# Substitutions in a minibinder against the ribosomal silencing factor RsfS

Target, bacterial RsfS: MTYVVSGHLEVSKGVLVEGVLLDPAQLAKAAVDIASDKKASDILLLDIREVTVFADYFVICSGSNPRLIQTIASTIDEELGKQGARLLHREGTADTGWILLDFGDVVVHIFAPKEREYYRLERLWSDAKTVVYLQ

Starting minibinder, 93 residues: SKEEQNQMTAPTTMANKVLRKTKETDDLDAVKNILSYLFELLKKFIEQYGVPKKVRQKILEGAIEVLEKVKKRHPELKDFIEEIIKKAKEVMQ

The two are predicted to dock like this:
Amino acid sequence: MTYVVSGHLEVSKGVLVEGVLLDPAQLAKAAVDIASDKKASDILLLDIREVTVFADYFVICSGSNPRLIQTIASTIDEELGKQGARLLHREGTADTGWILLDFGDVVVHIFAPKEREYYRLERLWSDAKTVVYLQ
Amino acid sequence: SKEEQNQMTAPTTMANKVLRKTKETDDLDAVKNILSYLFELLKKFIEQYGVPKKVRQKILEGAIEVLEKVKKRHPELKDFIEEIIKKAKEVMQ
Repeated sequence: MTYVVSGHLEVSKGVLVEGVLLDPAQLAKAAVDIASDKKASDILLLDIREVTVFADYFVICSGSNPRLIQTIASTIDEELGKQGARLLHREGTADTGWILLDFGDVVVHIFAPKEREYYRLERLWSDAKTVVYLQ
Repeated sequence: SKEEQNQMTAPTTMANKVLRKTKETDDLDAVKNILSYLFELLKKFIEQYGVPKKVRQKILEGAIEVLEKVKKRHPELKDFIEEIIKKAKEVMQ
């Protein structure tokens, strides 16, 4: 797995061990790993703690078709749920090409390719630090 | 339309997060800051994506619903919240 790291932050691979609750950075990294394993593309992890009051991390990725988008979303929800993360809010559908999963301090966005390019959602938080970028 | 549904995705989430974040504190200055941030972020979203008037009205309705709930919880913020609602109506109309 090839990582692109911006700034001086180090990202450790986060996997819950024996029921220890992940902190927000570990939870976000787990979401990245799941998205990558499920063949998402253009996976971006942003540290937004200094630019918004709404969350600590955004994970943004793309799925090539609606079935894949749904699989990425359901797998992240299921696996993070096993690790104690509670899904607080969900918006969108695979058919609209944008699913949003709100776990509180971590928010995950899953786009179809056209919607990813059109919205370029990370521009709303352009001062955020990029922790991970996987093509 | 699918585009209109997508344009509601982030604003709806932002509004719901305000309800949760404002419940996590009794500090009125922190509540004011969270509410001001919601307004500024929604304005930025509308401007960046050229959100059409029909969708802006739906965003406004959702934001007002949240602001009214926060006002019930913090009646001492009534004048502050009503000013935000007024500004939002001016921008999103």

Binder helix 1 lies across target strands carrying His89, Glu91, Trp98, Leu100 and Asp102. Helix 2 meets the target segment from Tyr119 to Trp125, and both helices reach the target loop from Val51 to Phe54. All structures and effects are computed predictions, with nothing measured in a laboratory. Each candidate derives from, and is compared with, the running best, initially the starting design.

## Asn6 to Thr

In helix 1, Asn6 hydrogen-bonds to the backbone and side chain of target Thr96 and rests against target Trp98 and Tyr119. Threonine is predicted to destabilize the complex strongly. It keeps the backbone bond and aromatic contacts but loses the side-chain bond, which may be an important anchor in the starting design.

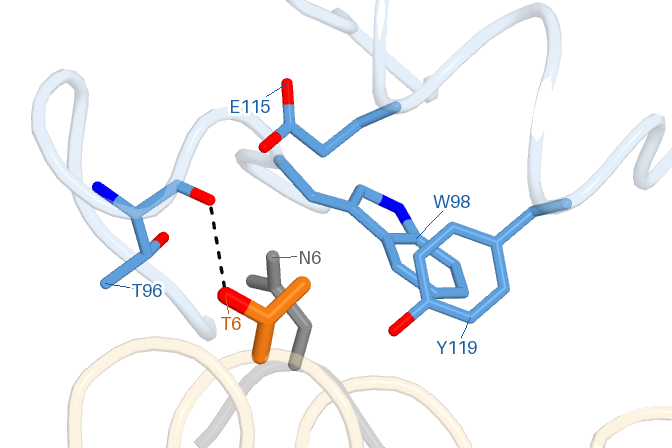
Asn6 to Thr, with the old side chain gray, the new one orange, and target Thr96, Trp98, Glu115 and Tyr119 blue. Each close-up shows one of several predicted models, with close polar atoms joined by dashes; the text goes by what most predictions agree on, which may be fewer bonds.

## Asn6 to Thr and Met14 to Arg

The same substitution is paired with arginine at Met14, a helix 1 residue touching target Phe54 and Trp125. Strong destabilization is again predicted. The binder cannot be placed reliably, so its new contacts are unknown and the arginine's contribution is unclear.

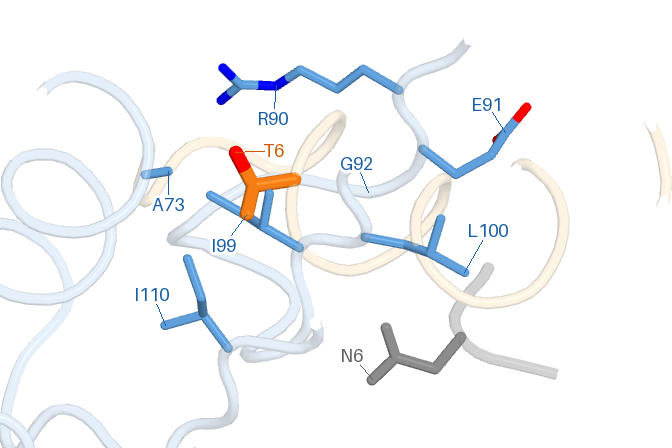
Asn6 to Thr, with the candidate superimposed on the earlier pose, near target Arg90, Glu91, Gly92 and Leu100.

## Gln48 to Met

Gln48 in helix 2 lies against target Leu124. Methionine is predicted to stabilize the complex, and this candidate becomes the running best. Met48 contacts target Arg123 as well as Leu124, and its flexible, nonpolar chain probably suits their aliphatic surfaces better than an amide does.

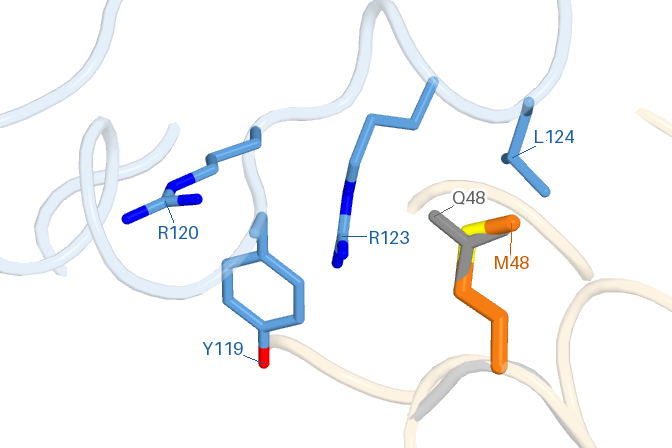
Gln48 to Met beside target Tyr119, Arg120, Arg123 and Leu124.

## Arg20 to Tyr and Phe45 to Leu

In the running best, Arg20 of helix 1 touches target Leu88 and forms a salt bridge with target Asp102, while Phe45 of helix 2 grazes target Leu124. The pair is predicted to destabilize the complex greatly. Leu45 settles against target Leu124, but Tyr20 only brushes target Leu88, and binder Ala10, Tyr37 and Tyr49 lose contacts. The missing charge and altered helix packing could both contribute.

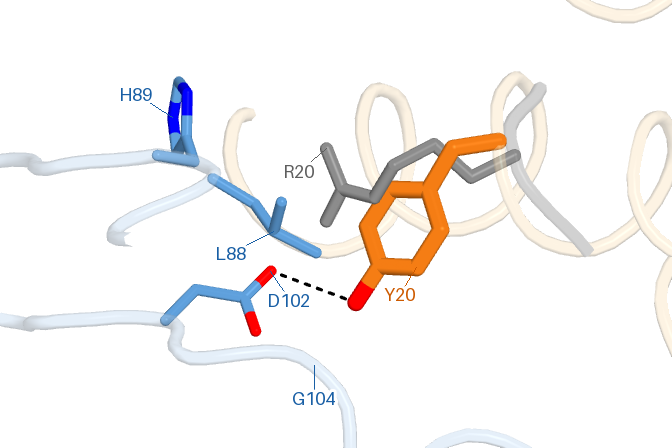
Arg20 to Tyr near target Leu88, His89 and Asp102.

## Tyr49 to Val

Tyr49 in helix 2 hydrogen-bonds to the backbone of target Tyr119 and lies against that residue and target Leu124. With valine, the complex is predicted to be less stable. Val49 retains only nonpolar contact with target Tyr119, suggesting that the tyrosine's reach and hydrogen bond matter.

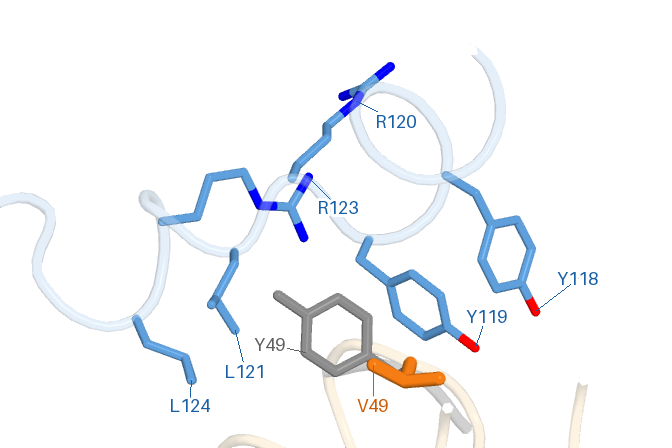
Tyr49 to Val near target Tyr118, Tyr119 and Leu124.

## Arg20 to His and Lys44 to Ile

Arg20 pairs with target Asp102, while Lys44 in helix 2 touches target Leu124 and bonds to its backbone. These substitutions are predicted to destabilize the complex. His20 still meets target Leu88, Ile44 scarcely reaches target Leu124, and binder Met14 and Leu41 leave target Trp125. Lost polar interactions or looser packing may be responsible.

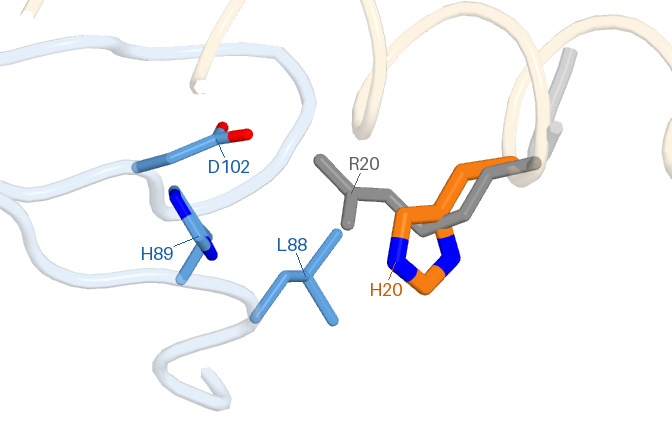
Arg20 to His beside target Leu88, His89 and Asp102.

## Lys17 to Met and Tyr49 to Ile

Lys17 in helix 1 forms a salt bridge with target Asp102 and bonds to the backbones of target Phe54 and Gly104; Tyr49 bonds to target Tyr119. The predicted result is a large destabilization. Met17 touches target Phe54 and Val107, and Ile49 touches target Tyr119, but all those polar links disappear. Weakening both helices' attachments at once plausibly explains the size of the effect.

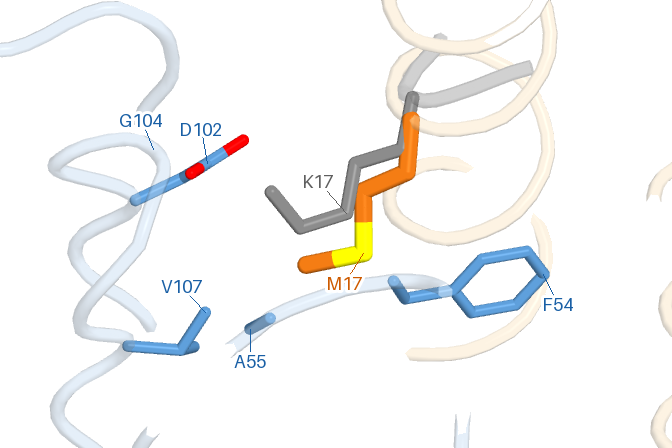
Lys17 to Met among target Phe54, Asp102, Gly104 and Val107.

## Asn16 to Arg and Tyr37 to Gln

Asn16 in helix 1 touches target His89. Tyr37 in helix 2 covers the target's Phe54 loop, bonding to target Thr52, Trp125 and the Val51 backbone. Together the substitutions are predicted to stabilize the complex, and both are carried forward. Arg16 hydrogen-bonds to target His89, and Gln37 to target Thr52 and the Val53 backbone. Binder Lys21 and Ile34 also gain contact with target Val53. The arginine's reach or a closer loop fit around the smaller glutamine could account for the gain.

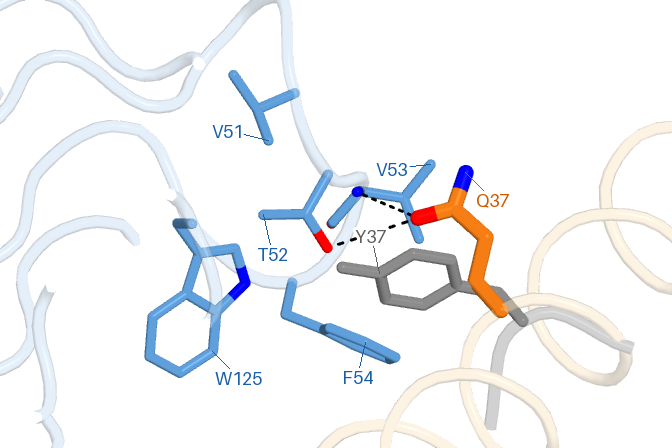
Tyr37 to Gln beside target Val51, Thr52, Val53, Phe54 and Trp125.

## Asn6 to Thr and Met48 to Tyr

Asn6 bonds to target Thr96, and Met48 spans target Arg123 and Leu124. Predicted stability is essentially unchanged, and the running best stands. Thr6 again loses the side-chain bond, and Tyr48 contacts only target Leu124. The interface may now depend less on Asn6, although compensation by Tyr48 is possible.

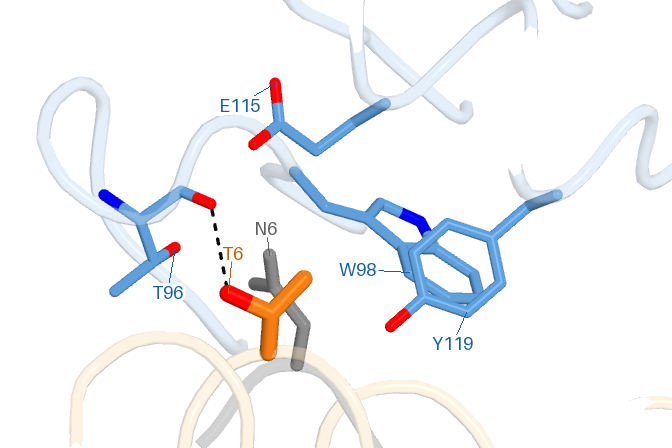
Asn6 to Thr near target Thr96, Trp98 and Tyr119.

## Ala10 to Leu and Val18 to Ala

On helix 1, Ala10 touches target Trp98 and Val18 touches target Phe54. This candidate is predicted to stabilize the complex and becomes the running best. Leu10 reaches both target Trp98 and Trp125, while Ala18 preserves the valine's contact. Better filling of the space between the tryptophans is a likely reason, though neither substitution is tested alone.

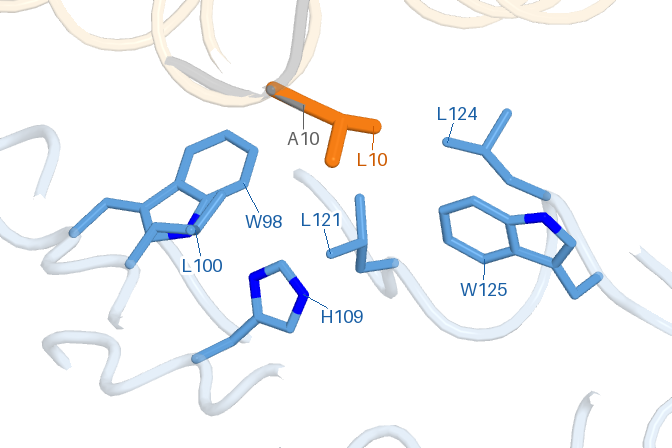
Ala10 to Leu among target Trp98, Leu100, Leu121 and Trp125.

## Ala18 to Phe and Tyr49 to Gln

Ala18 meets target Phe54, while Tyr49 bonds to target Tyr118 and Tyr119 and touches target Leu124. Destabilization is predicted for the pair. Phe18 adds contact with target Val53, but Gln49 holds only target Tyr119, and binder Leu10 and Lys21 lose target Trp125 and Phe54, respectively. Removing the ring at 49 or crowding the loop at 18 may be the cause.

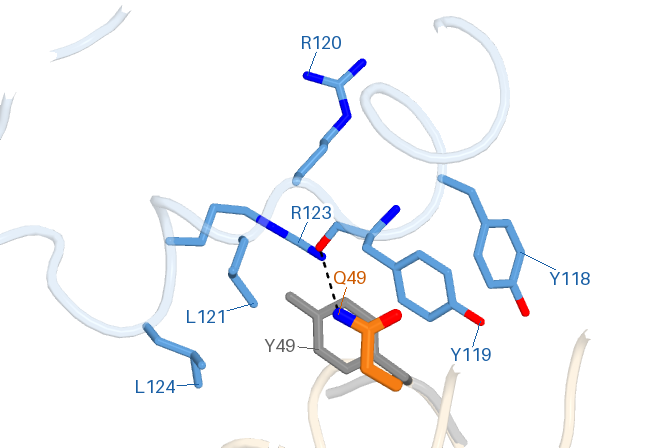
Tyr49 to Gln beside target Tyr118, Tyr119 and Leu124.

## Lys44 to Thr

Lys44 lies along target Leu124 and bonds to its backbone. Threonine leaves predicted stability about the same and is not retained. Thr44 hardly contacts the leucine, so the lysine's hydrogen bond appears dispensable, perhaps because water can replace it.

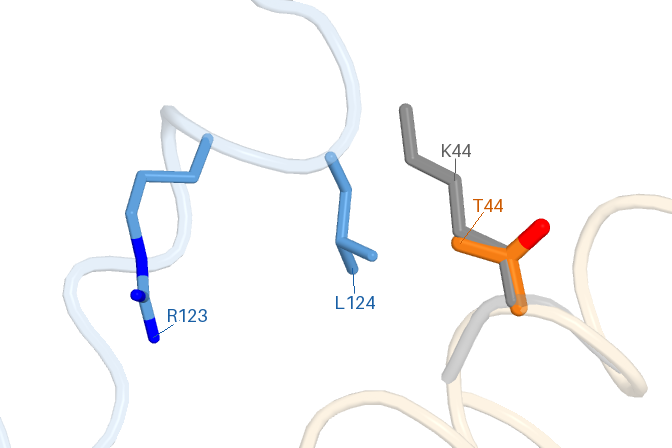
Lys44 to Thr near target Arg123 and Leu124.

## Thr9 to Ser

Thr9 in helix 1 sits against target Glu91, Trp98 and Leu100. Serine is predicted to be neutral, and the running best keeps threonine. Ser9 touches only target Glu91, which suggests that the methyl group's nonpolar contacts add little.

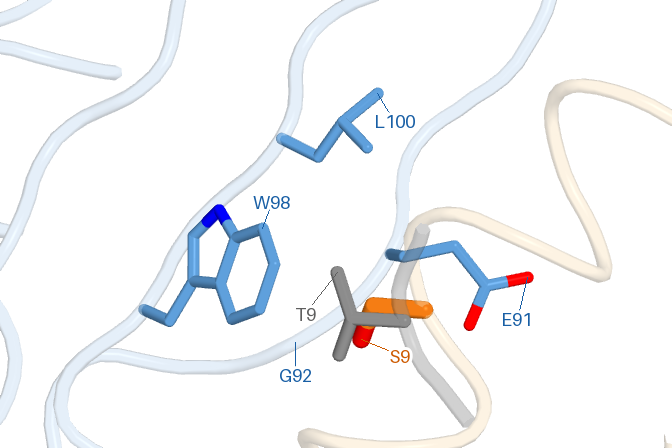
Thr9 to Ser beside target Glu91, Trp98 and Leu100.

## Arg56 to Lys and Gln57 to Arg

Binder Arg56 and Gln57 lie in helix 3 and make no persistent target contact. No appreciable change in stability is predicted, and neither substitution is kept. The new side chains also stay clear of the target, which probably explains the result.

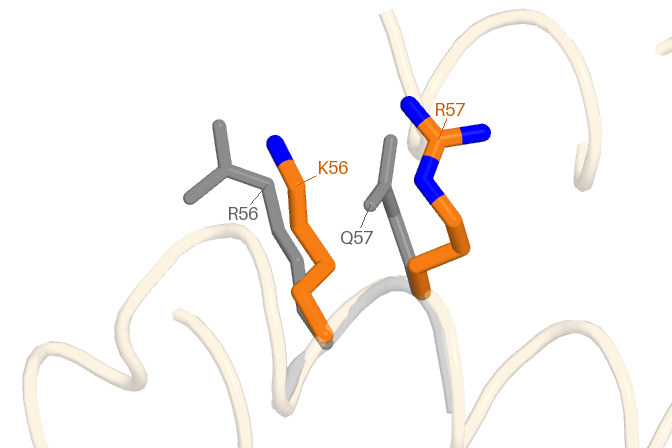
Binder Arg56 to Lys and Gln57 to Arg, with no target residue near enough to draw.

## Leu10 to Pro and Phe45 to Glu

Leu10 bridges target Trp98 and Trp125, while Phe45 skims target Trp98, Tyr119 and Leu124. The combination is predicted to destabilize the complex severely. Pro10 keeps only target Trp98, Glu45 grazes target Leu124, and binder Asn6 loses its bonds to target Thr96. Proline may distort helix 1, and glutamate may be poorly accommodated in such nonpolar surroundings.

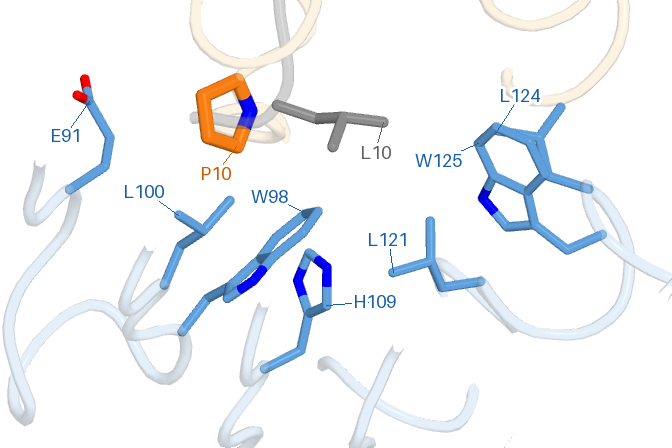
Leu10 to Pro among target Trp98, Leu100 and Trp125.

## Lys44 to Tyr and Tyr49 to Trp

Lys44 bonds to target Leu124, and Tyr49 engages target Tyr118, Tyr119 and Leu124. A less stable complex is predicted. Tyr44 touches target Leu124 without a hydrogen bond. Trp49 keeps target Tyr119 but trades the other partners for target Trp98 and Leu121, and binder Met48 loses target Arg123. Since position 44 tolerates threonine, the bulky indole is the likelier cause, although Tyr44 may contribute.

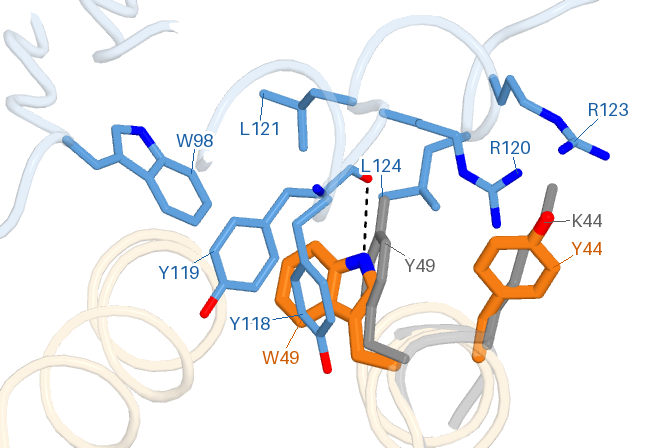
Tyr49 to Trp and Lys44 to Tyr near target Trp98, Tyr119, Leu121 and Leu124.

## Lys17 to Ser and Lys21 to Leu

Lys17 links target Asp102, Phe54 and Gly104. One turn along helix 1, Lys21 lies on target Val53 and Phe54 and bonds to the former's backbone. The pair has little predicted effect on stability and is not carried forward. Ser17 hydrogen-bonds to target Asp102, Leu21 preserves the loop packing, and binder Thr13 and Leu38 gain target Asp102 and Phe54, respectively. These contacts may offset the lost salt bridge.

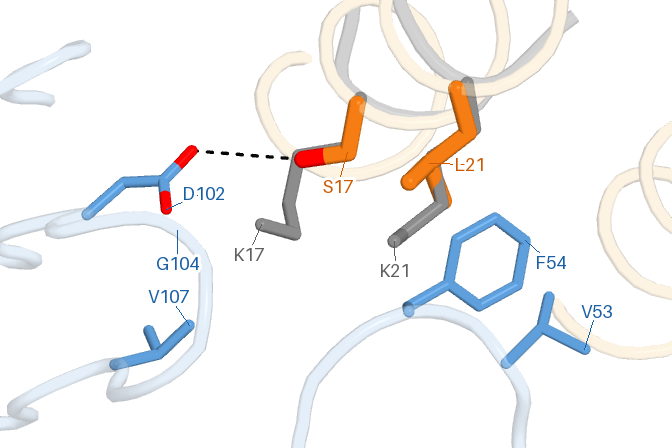
Lys17 to Ser and Lys21 to Leu beside target Val53, Phe54 and Asp102.

## Asn6 to Thr

In the current running best, Asn6 still bonds to the backbone and side chain of target Thr96. Here threonine is predicted neither to stabilize nor to destabilize the complex, and asparagine stays. Thr6 loses the side-chain bond as before, while binder Phe45 gains target Trp98 and Tyr119. The contrast with the starting design suggests that a better-supported interface can absorb this loss.

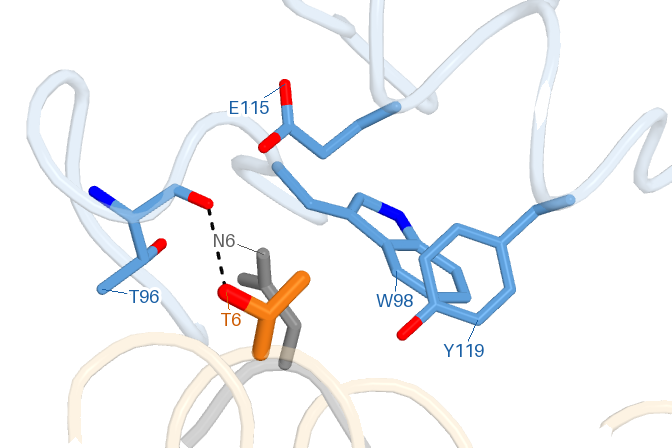
Asn6 to Thr beside target Thr96, Trp98, Glu115 and Tyr119.

## Leu10 to Phe and Leu41 to Val

Leu10 contacts target Trp98 and Trp125, and Leu41 in helix 2 contacts target Phe54 and Trp125. The complex is predicted to be about equally stable, leaving the running best in place. Phe10 additionally reaches target Phe58 and Leu124, whereas Val41 loses target Phe54 and binder Tyr49 loses target Leu124. The gains and losses may cancel.

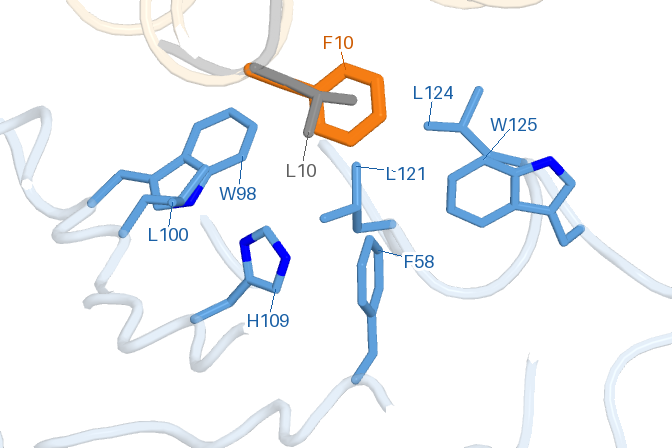
Leu10 to Phe among target Phe58, Trp98, Leu124 and Trp125.

## The design with Leu10, Arg16, Ala18, Gln37 and Met48

The best design overall combines Gln48 to Met, Asn16 to Arg, Tyr37 to Gln, Ala10 to Leu and Val18 to Ala. Its interface is modelled with confidence, and its complex is predicted to be far more stable than the starting one.

Final sequence: SKEEQNQMTLPTTMARKALRKTKETDDLDAVKNILSQLFELLKKFIEMYGVPKKVRQKILEGAIEVLEKVKKRHPELKDFIEEIIKKAKEVMQ

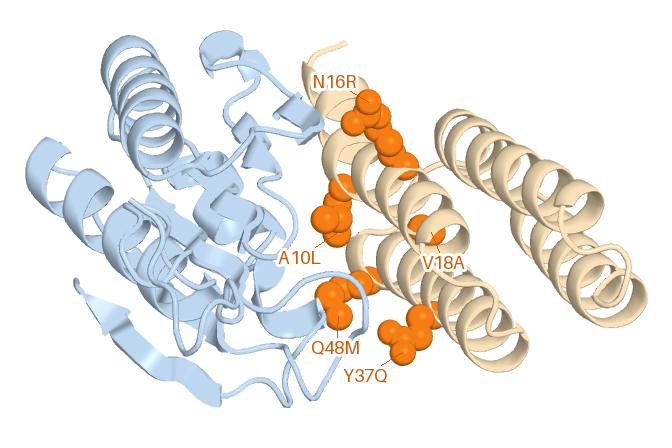
The final complex, with the target pale blue, the binder pale orange and side chains that differ from the start as orange spheres.

## What the predictions favor against RsfS

The predictions favor nonpolar side chains over target Trp98, Trp125 and Phe54, supplied by binder Leu10, Met14 and Leu41, with alanine sufficient at 18. Along target Tyr119 to Leu124, they favor methionine at 48 and tyrosine at 49, which combines ring packing with hydrogen bonding. Both of these preferences have support from single substitutions, and every candidate replacing Tyr49 is predicted to be less stable.

Around this core, the favored design places polar groups against specific partners: Asn6 at target Thr96, Arg16 at target His89, Lys17 at target Asp102 and Gln37 at target Thr52 and Val53. The evidence for positions 10, 16, 18 and 37 comes only from paired substitutions. Asn6 matters greatly in the starting design but little in later ones, and Ser17 is tolerated alongside Leu21. Ser9, Thr44 and the helix 3 substitutions make little difference.

The predictions argue against proline within helix 1, new charges beside the aromatic patch, a purely nonpolar residue facing target Asp102, and replacement of binder Arg20 or Phe45. Each of these cautions rests on paired substitutions, so the individual contributions remain uncertain.